A helical minibinder against a HEAT repeat protein from Corallococcus

The target, a HEAT repeat domain-containing protein from Corallococcus or one domain of it, had this sequence: MMDAKAHRWLVNELDKWRVPVDLLELRKRGPEVFDALVEILEQGQLSARQRVNALWALSELSLYRGTFLARNTVLTRLAKTLVVGDEQELREAAARVLVHQFFQQVGHADLRPLLSAEELKSLLERAEALGLSDEVRDGVWSSFNRDTARRRPSE

The starting design was a 93-residue minibinder: SDEEKRRAFREYARKSIEAARFYIEHTLEDARENGLDKEDARGDILVIVRYYKQVLEWFAAEVPSAESKRRVRKANSELDEIEREALEELRRI

This is the structural model for those sequences.
């Protein structure tokens, strides 16, 4: 569990507009930062900006090899919940996270049970019905279609 | 402000290249020294590059300008070169 000083630092970093140098610092602080970000998202605390940035921070921290399957299991579960939620900013960020999680399965077959192509398609359709900006809708569908085509049987 | 967002995007673009190199170098070290399977290492390299390309493209759309577009193109070219070099080095392992 992070001490109070480190937690205050994290909250302040999440209120910034996308500063990648601080994401590397988040990685150095290790798994306690991951757990804190999950708690922030699950409890719906802080602003929408801060929760969107927490989701992106979780995505970057899930590139970390040491706990790869465990972290991507948690991230995928959270993103599935958020992508059909009421807040458009989180729904859009979660949709982008999910298409990345689907692509990640290209390099990591052990992640494939976490999210099937059929389930992702259904989630994106539901998210679209709830509202996605044109840019997010077009981007996530472009990514989904590209990655589904790459998985076609070798023939 | 838009100018503050553009400054933040410029910094993010630069730092994203740095982060990609950092993660990829650790992946290559794990393949070289720590028994990481080469197909898993290849997957890591592809995922890291794709992640930063997508995030950069999506964030640039929030600060649209000729500069942002040039920075995305430059970053994508750098990420492609990083990927190519990493996959070649992996083959030698």
């Amino acid at each position: 569990m992070m001490d109070a000083k480190a937690h205050r630092w994290l909250v302040n970093e999440l209120d910034k507009w996308r500063v990648p140098v601080d994401l590397l610092e988040l990685r150095k602080r290790g798994p306690e930062v991951f757990d804190a970000l999950v708690e922030i998202l699950e409890q719906g605390q802080l602003s929408a900006r801060q929760r969107v940035n927490a989701l992106w921070a979780l995505s970057e921290l899930s590139l970390y090899r040491g706990t790869f399957l465990a972290r991507n299991t948690v991230l995928t579960r959270l993103a599935k919940t958020l992508v059909v939620g009421d807040e458009q900013e989180l729904r859009e960020a979660a949709a982008r996270v999910l298409v990345h999680q689907f692509f990640q399965q290209v390099g990591h077959a052990d992640l494939r049970p976490l999210l099937s192509a059929e389930e992702l398609k259904s989630l994106l359709e539901r998210a679209e019905a709830l509202g996605l900006s044109d840019e997010v809708r077009d981007g996530v569908w472009s990514s989904f279609n590209r990655d589904t085509a790459r998985r076609r049987p070798s023939e | 402000s838009d100018e503050e967002k553009r400054r933040a995007f410029r910094e993010y673009a630069r730092k994203s290249i740095e982060a990609a190199r950092f993660y990829i170098e650790h992946t290559l070290e794990d393949a070289r020294e720590n028994g990481l399977d080469k197909e898993d290492a290849r997957g890591d390299i592809l995922v890291i590059v794709r992640y930063y390309k997508q995030v950069l493209e999506w964030f640039a759309a929030e600060v649209p300008s000729a500069e942002s577009k040039r920075r995305v193109r430059k970053a994508n070219s750098e990420l492609d070169e990083i990927e190519r070099e990493a996959l070649e080095e992996l083959r030698r392992i």

The site ran from a target loop bearing W17, R18, V19 and V21, across helices presenting W56, E60, L63, R96, H100 and F103, to charged edges at R65, R146 and D147. The binder's first helix lay along the loop, and its second crossed the helical surface. All structures and outcomes here were computed, and none was measured in a laboratory. Each variant carried swaps in the binder and was compared with the parent, the best design up to that point.

Y12→S/K15→F changed two first-helix residues that rested on target V19 and V21, respectively. For binding to the target, the pair was predicted to be harmful. S12 only grazed target R18, and F15 scarcely reached V21. The likely cost was lost cover over the loop's valines.

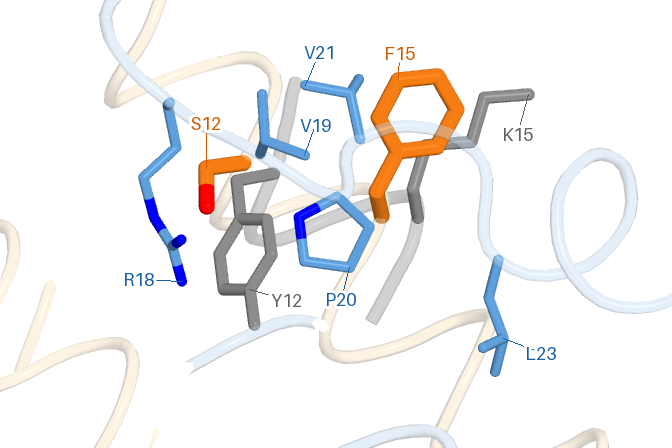
Y12→S/K15→F beside target R18, V19 and V21, with old side chains in gray, new ones in orange and target residues in blue. Throughout, dashed lines are the polar contacts of just the one model drawn; the text follows the consensus of the predictions, so the two can differ.

Y23→W/L36→K replaced a first-helix tyrosine lying against target R27, E60 and L63, and a loop leucine touching target R65. The model expected binding to fall. W23 met target L23 and Y64 instead, while K36 put a positive charge beside R65. Either the displaced ring or charge repulsion may have outweighed a new salt bridge from binder D30 to that arginine.

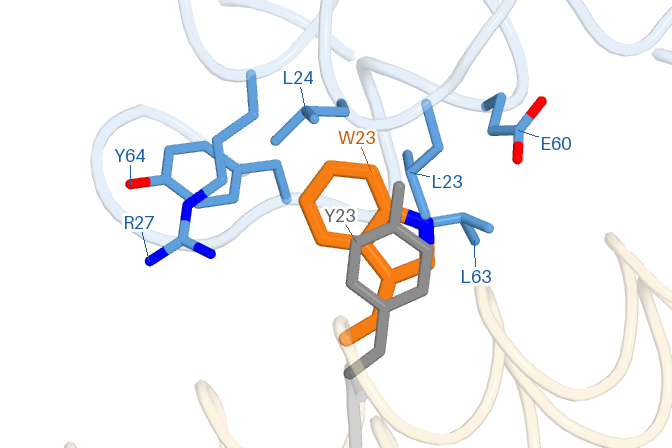
Y23→W with target L23, R27, E60, L63 and Y64.

V47→S/W58→F altered the second helix, where V47 touched target F103 and Q104 and W58 lay against target W56 and R96. Predicted binding was impaired. S47 made only glancing contacts, whereas F58 kept both partners and added target V52 and A93. Lost nonpolar contact at 47 or the smaller ring at 58 could have been responsible.

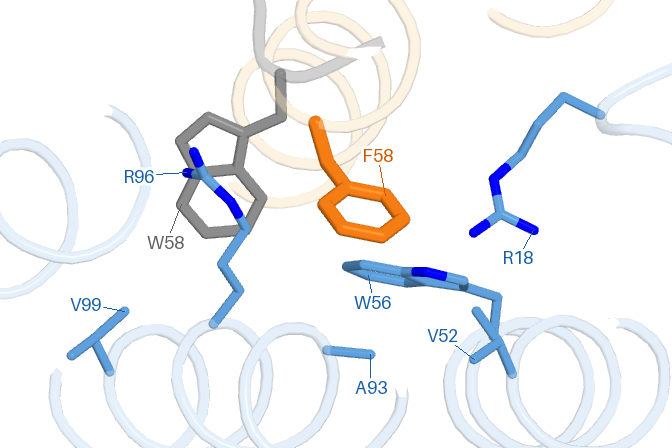
W58→F with target V52, W56, A93 and R96.

E39→R/V47→A changed a second-helix glutamate with no steady target contact, along with the valine beside target F103 and Q104. The swaps were predicted to be inconsequential for binding, and the parent was kept. R39 brushed target G107, and A47 retained both of valine's partners, suggesting that a small nonpolar group sufficed there.

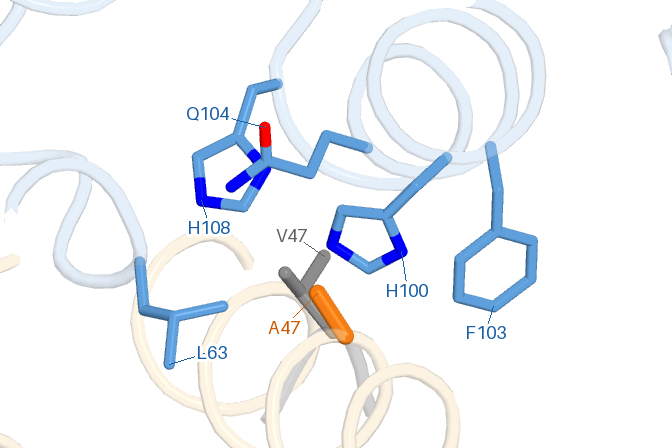
V47→A with target H100, F103 and Q104.

L36→Y/V47→H put rings in place of the leucine on target R65 and the valine on target F103 and Q104. Binding was expected to weaken. Y36 stayed against R65, whose salt bridge passed from binder D44 to D30. H47 touched target L63, H100 and Q104 but left F103, perhaps because a bulky polar ring fitted that space poorly.

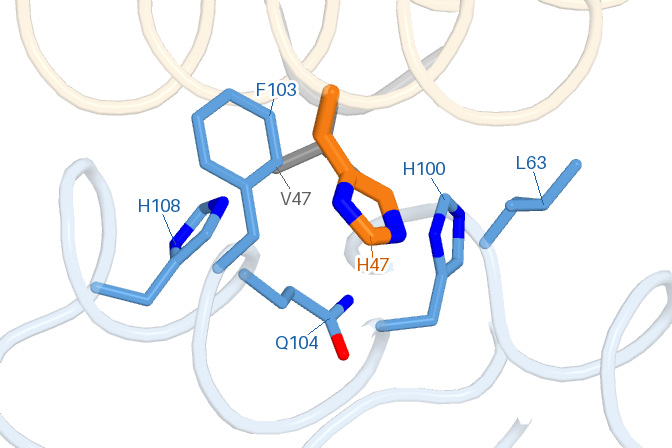
V47→H with target L63, H100, F103 and Q104.

R50→K/F59→V changed two second-helix residues. R50 touched target F103 and paired with D147, close to the like charges of R146 and R150, while F59 covered target R18 and W56. In the model, binding was impaired. K50 reproduced the arginine's contacts, but V59 met target W17 and R18 and lost W56. That lost aromatic contact was a plausible cause, though neither swap was tried alone.

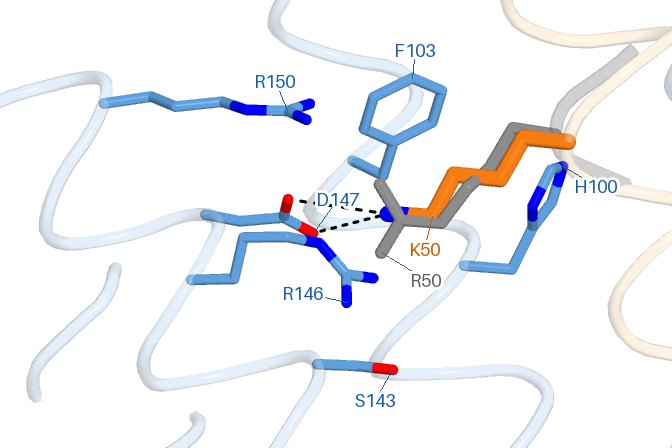
R50→K with target F103, R146, D147 and R150.

F22→Y/R50→Y replaced a first-helix ring on target R27 and the arginine paired with target D147. The predicted effect on binding was harmful. Y22 shifted to target L24, and Y50 lay against target H100 and F103 with a hydrogen bond to R146. These contacts apparently did not make up for the lost salt bridge or the departure from R27.

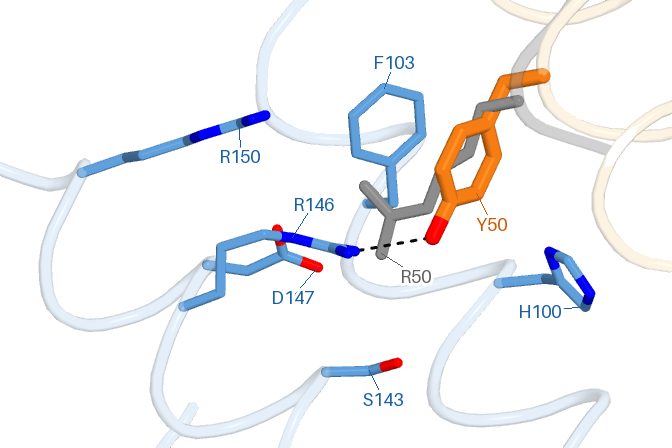
R50→Y with target H100, F103, R146 and D147.

K5→I/L36→K changed a first-helix lysine that skimmed target W17 and the loop leucine on target R65. The model expected binding to drop. I5 settled against W17, but K36 hardly touched R65, which also lost its salt bridge to binder D44. As before, lysine seemed a poor neighbor for that arginine.

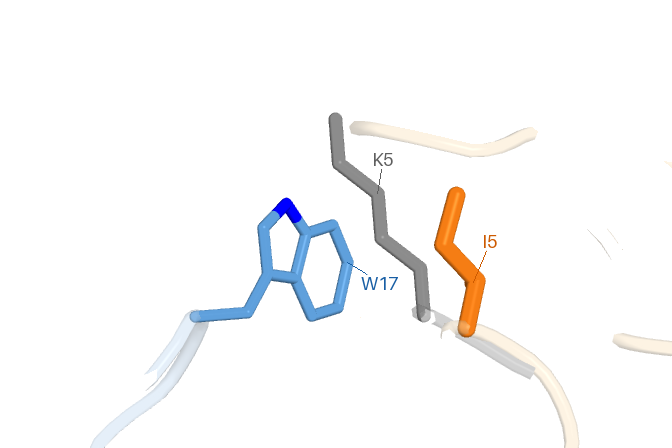
K5→I beside target W17.

F9→G/Y51→F removed a first-helix ring that grazed target W17 and took the hydroxyl from a second-helix tyrosine. Y51 sat among target S59, E60, L63 and H100, hydrogen-bonded to the backbone of W56 and E60. Computed binding was impaired. G9 had no steady contact, and F51 stayed in place without the hydrogen bonds. Their loss may have mattered, as may glycine's tendency to loosen a helix.

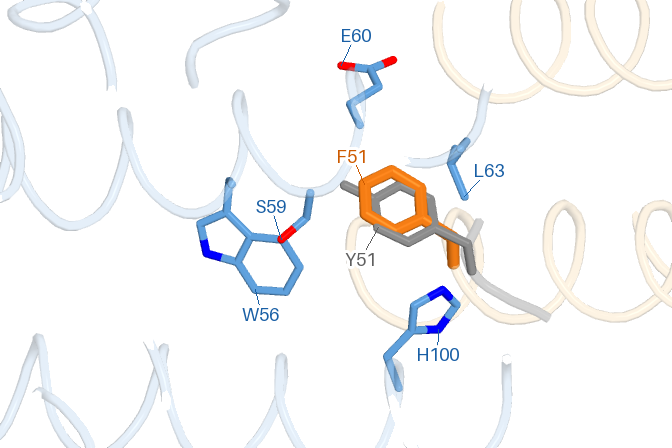
Y51→F with target W56, S59, E60, L63 and H100.

Y12→P/F59→V replaced the tyrosine on target V19 and the phenylalanine on target R18 and W56. The swaps were predicted to hurt binding. Both new residues merely skimmed the target loop, while binder Y23 lost target L63 and binder Y52 eased away from E60. Removing the rings probably loosened the fit, and proline may also have distorted the first helix.

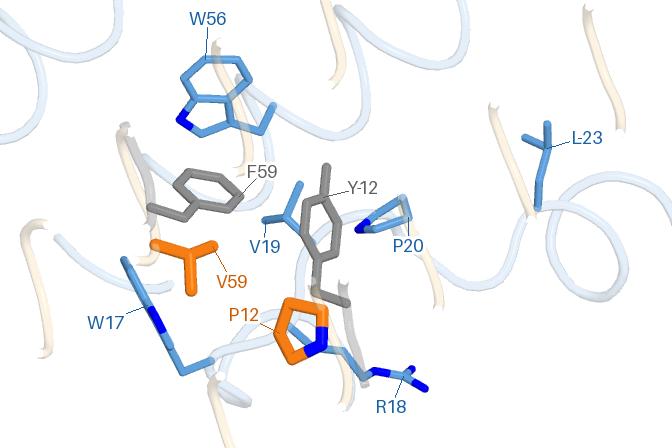
Y12→P/F59→V with target W17, R18, V19, P20 and W56.

G43→S/R50→L changed a second-helix glycine just within reach of target G107 and H108, and the arginine spanning target F103 and D147. Binding was expected to fall. S43 hydrogen-bonded to the G107 backbone. L50 kept F103 but lost the salt bridge, and binder V47 slipped off F103. Pairing with target D147 may have been worth more than relief from the nearby positive charges.

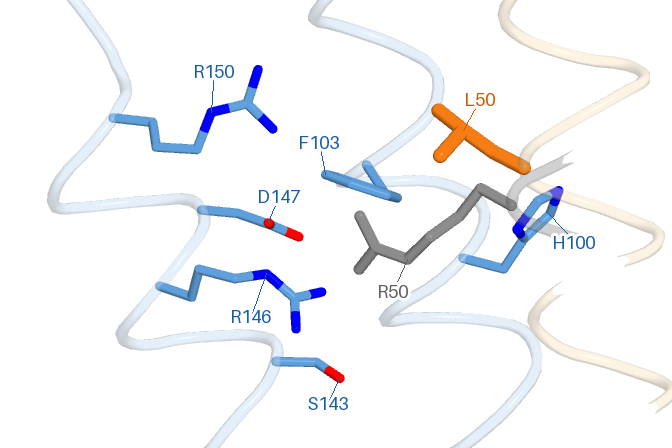
R50→L with target F103, R146, D147 and R150.

D44→A/Q54→E acted on the second helix. D44 formed a salt bridge with target R65 and a hydrogen bond with H108, while Q54 lightly touched target V99, H100 and S143. Predicted binding was essentially unchanged, so the parent stayed. A44 retained only faint contact with H108, and E54 paired with target R146. Either one salt bridge offset the other or neither contributed much.

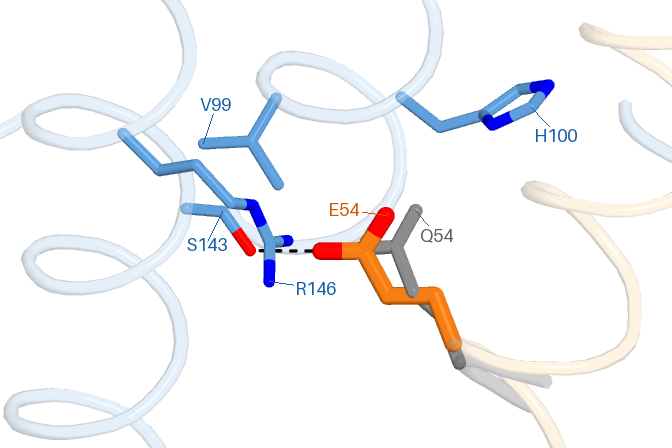
Q54→E with target V99, H100, S143 and R146.

T27→W/W58→N replaced a first-helix threonine that had no steady partner and the tryptophan on target W56 and R96. For modelled binding, the combination was detrimental. W27 reached target R65, which also paired with binder D30. N58 hydrogen-bonded to target R96 but left W56, suggesting that a small polar group could not stand in for the broad ring.

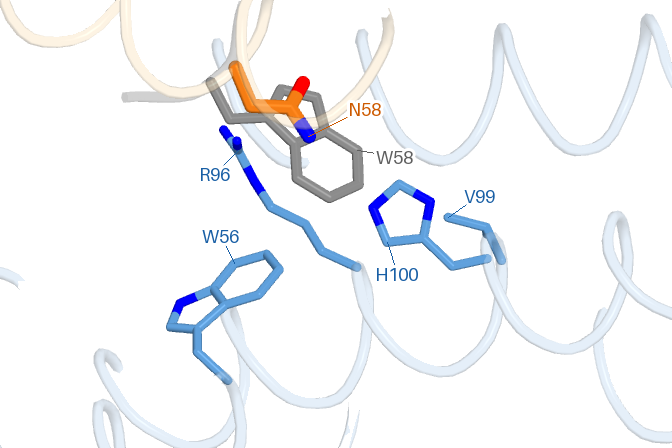
W58→N with target W56, R96, V99 and H100.

A8→G/H26→K changed two first-helix residues, an alanine against target W17 and a histidine without steady contact. The model expected binding to rise, and this variant became the parent. G8 only brushed W17, while K26 reached target Y64. Elsewhere, binder E4 and E62 gained salt bridges to target R49 and R96, respectively, and binder D40 met target R65. A small resettling of the binder may explain the gain, which could not be assigned to either swap.

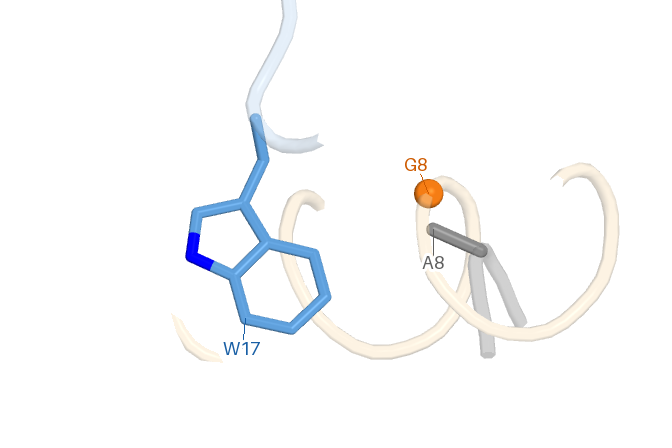
A8→G beside target W17.

D44→F/V55→N replaced the aspartate engaging target R65 and H108 and a second-helix valine on target W56. Predicted binding was improved, and both swaps were carried into the new parent. F44 lay against target R65, F68 and H108, while binder D30 took over the salt bridge to R65. N55 kept W56 and added a hydrogen bond to target H100, and binder R50 gained one to target S143. The pair plausibly buried more surface while keeping polar groups partnered.

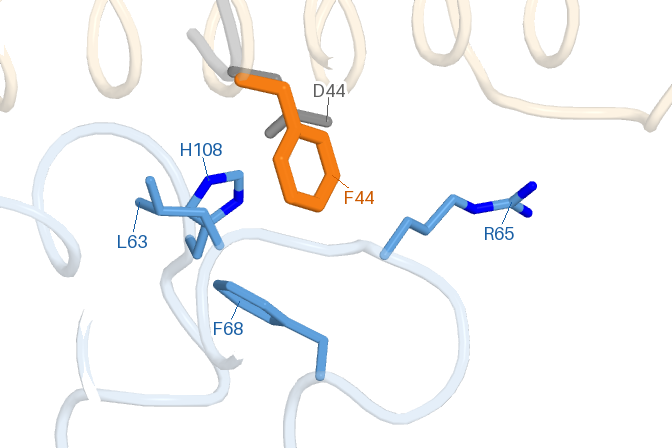
D44→F with target L63, R65, F68 and H108.

E4→R/Q54→H changed a residue in each interface helix. In this parent, E4 touched target W17 and paired with R49, while Q54 rested on target H100 and hydrogen-bonded to R146. The swaps were predicted to be very harmful to binding. R4 faced the like charge of R49, and H54 turned to target R96. Binder W58 also lost target V99 and H100, and binder V47 lost F103. Charge reversal and a disturbed central fit probably both contributed.

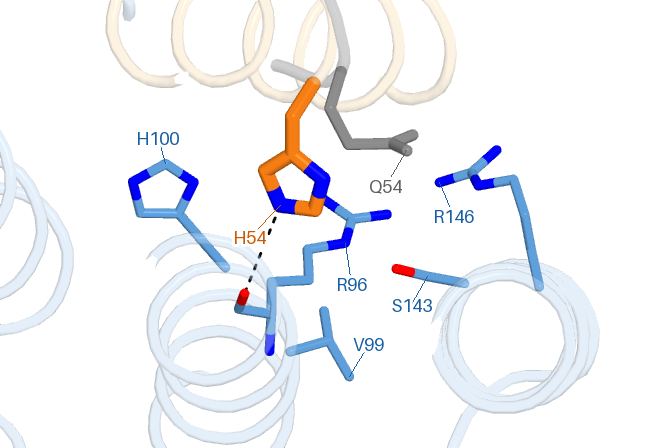
Q54→H with target R96, H100 and R146.

K15→L/Y23→V replaced the lysine on target V21 and the tyrosine that now touched target R27, L63 and Y64 and hydrogen-bonded to the E60 backbone. The model expected binding to hold, and the parent was retained. L15 met target P20, and V23 kept only R27. The contacts did not explain why so much could be shed at no evident cost.

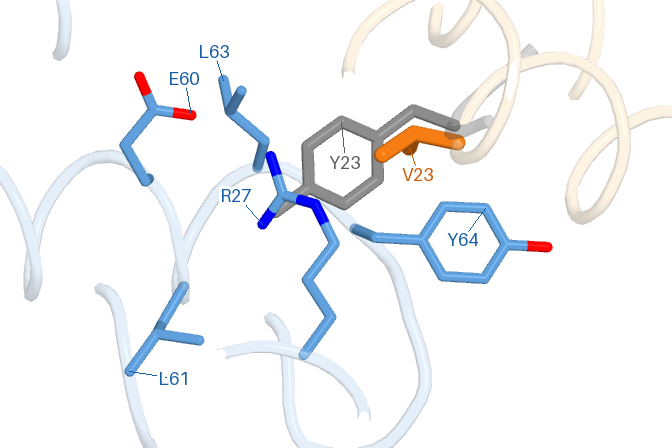
Y23→V with target R27, E60, L63 and Y64.

K5→I/W58→D changed the lysine now resting on target W17 and the tryptophan nested among target W56, R96, V99, H100 and G139. Computed binding was severely impaired. I5 kept W17, but D58 held only R96, with which it formed a salt bridge. Binder E4, Q54 and N55 also lost contacts with target R49, H100 and W56, respectively. The likeliest reason was that an ion pair could not replace the surface buried by tryptophan.

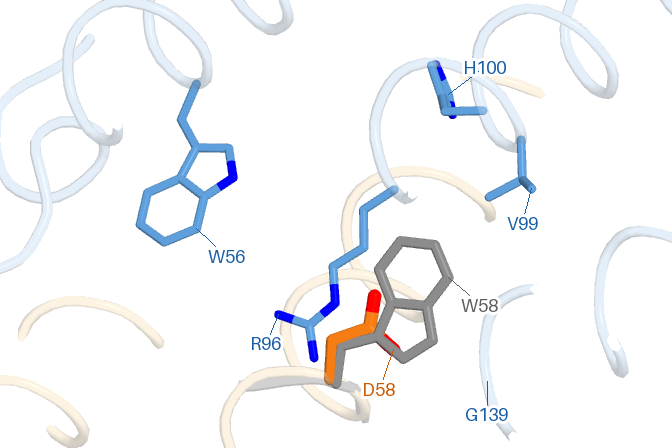
W58→D with target W56, R96, V99, H100 and G139.

The best design carried A8→G/H26→K/D44→F/V55→N, had a confidently modelled interface, and was predicted to bind far better than the start. Its sequence was: SDEEKRRGFREYARKSIEAARFYIEKTLEDARENGLDKEDARGFILVIVRYYKQNLEWFAAEVPSAESKRRVRKANSELDEIEREALEELRRI

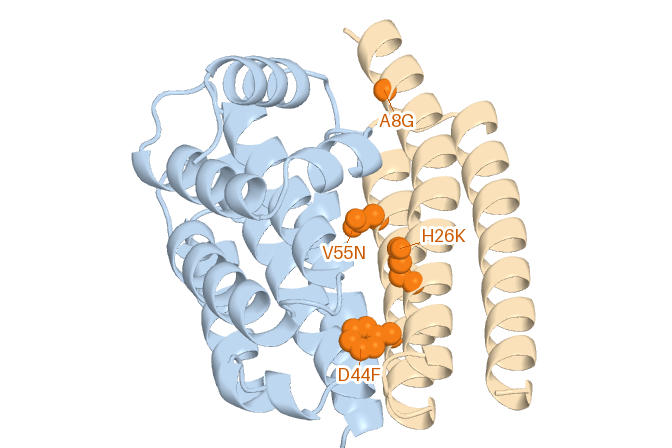
The final complex, with the target in pale blue, the binder in pale orange and the side chains that differ from the start as orange spheres.

Because swaps always came in pairs, the preferences of single positions remained inferences. The predictions favored an aromatic core on the binder's second helix: W58 among target W56, R96 and H100, F59 over target R18 and W56, and Y51, hydroxyl intact, beside target S59 and E60. Around this core they favored a small nonpolar side chain at 47 against target F103, arginine at 50 for target D147, and glutamine or glutamate at 54 for target R146. Phenylalanine at 44, reaching target F68, was favored together with asparagine at 55, bonded to target H100.

On the binder's first helix, the predictions favored Y12 over target V19, the G8 and K26 pair, and acidic residues at 4 and 30 facing target R49 and R65, while leucine at 15 with valine at 23 was tolerated. They disfavored variants that shrank the rings at binder positions 12, 58 or 59, put proline in the first helix, made 47 polar, or set a positive charge at 4 or 36 beside the target's arginines.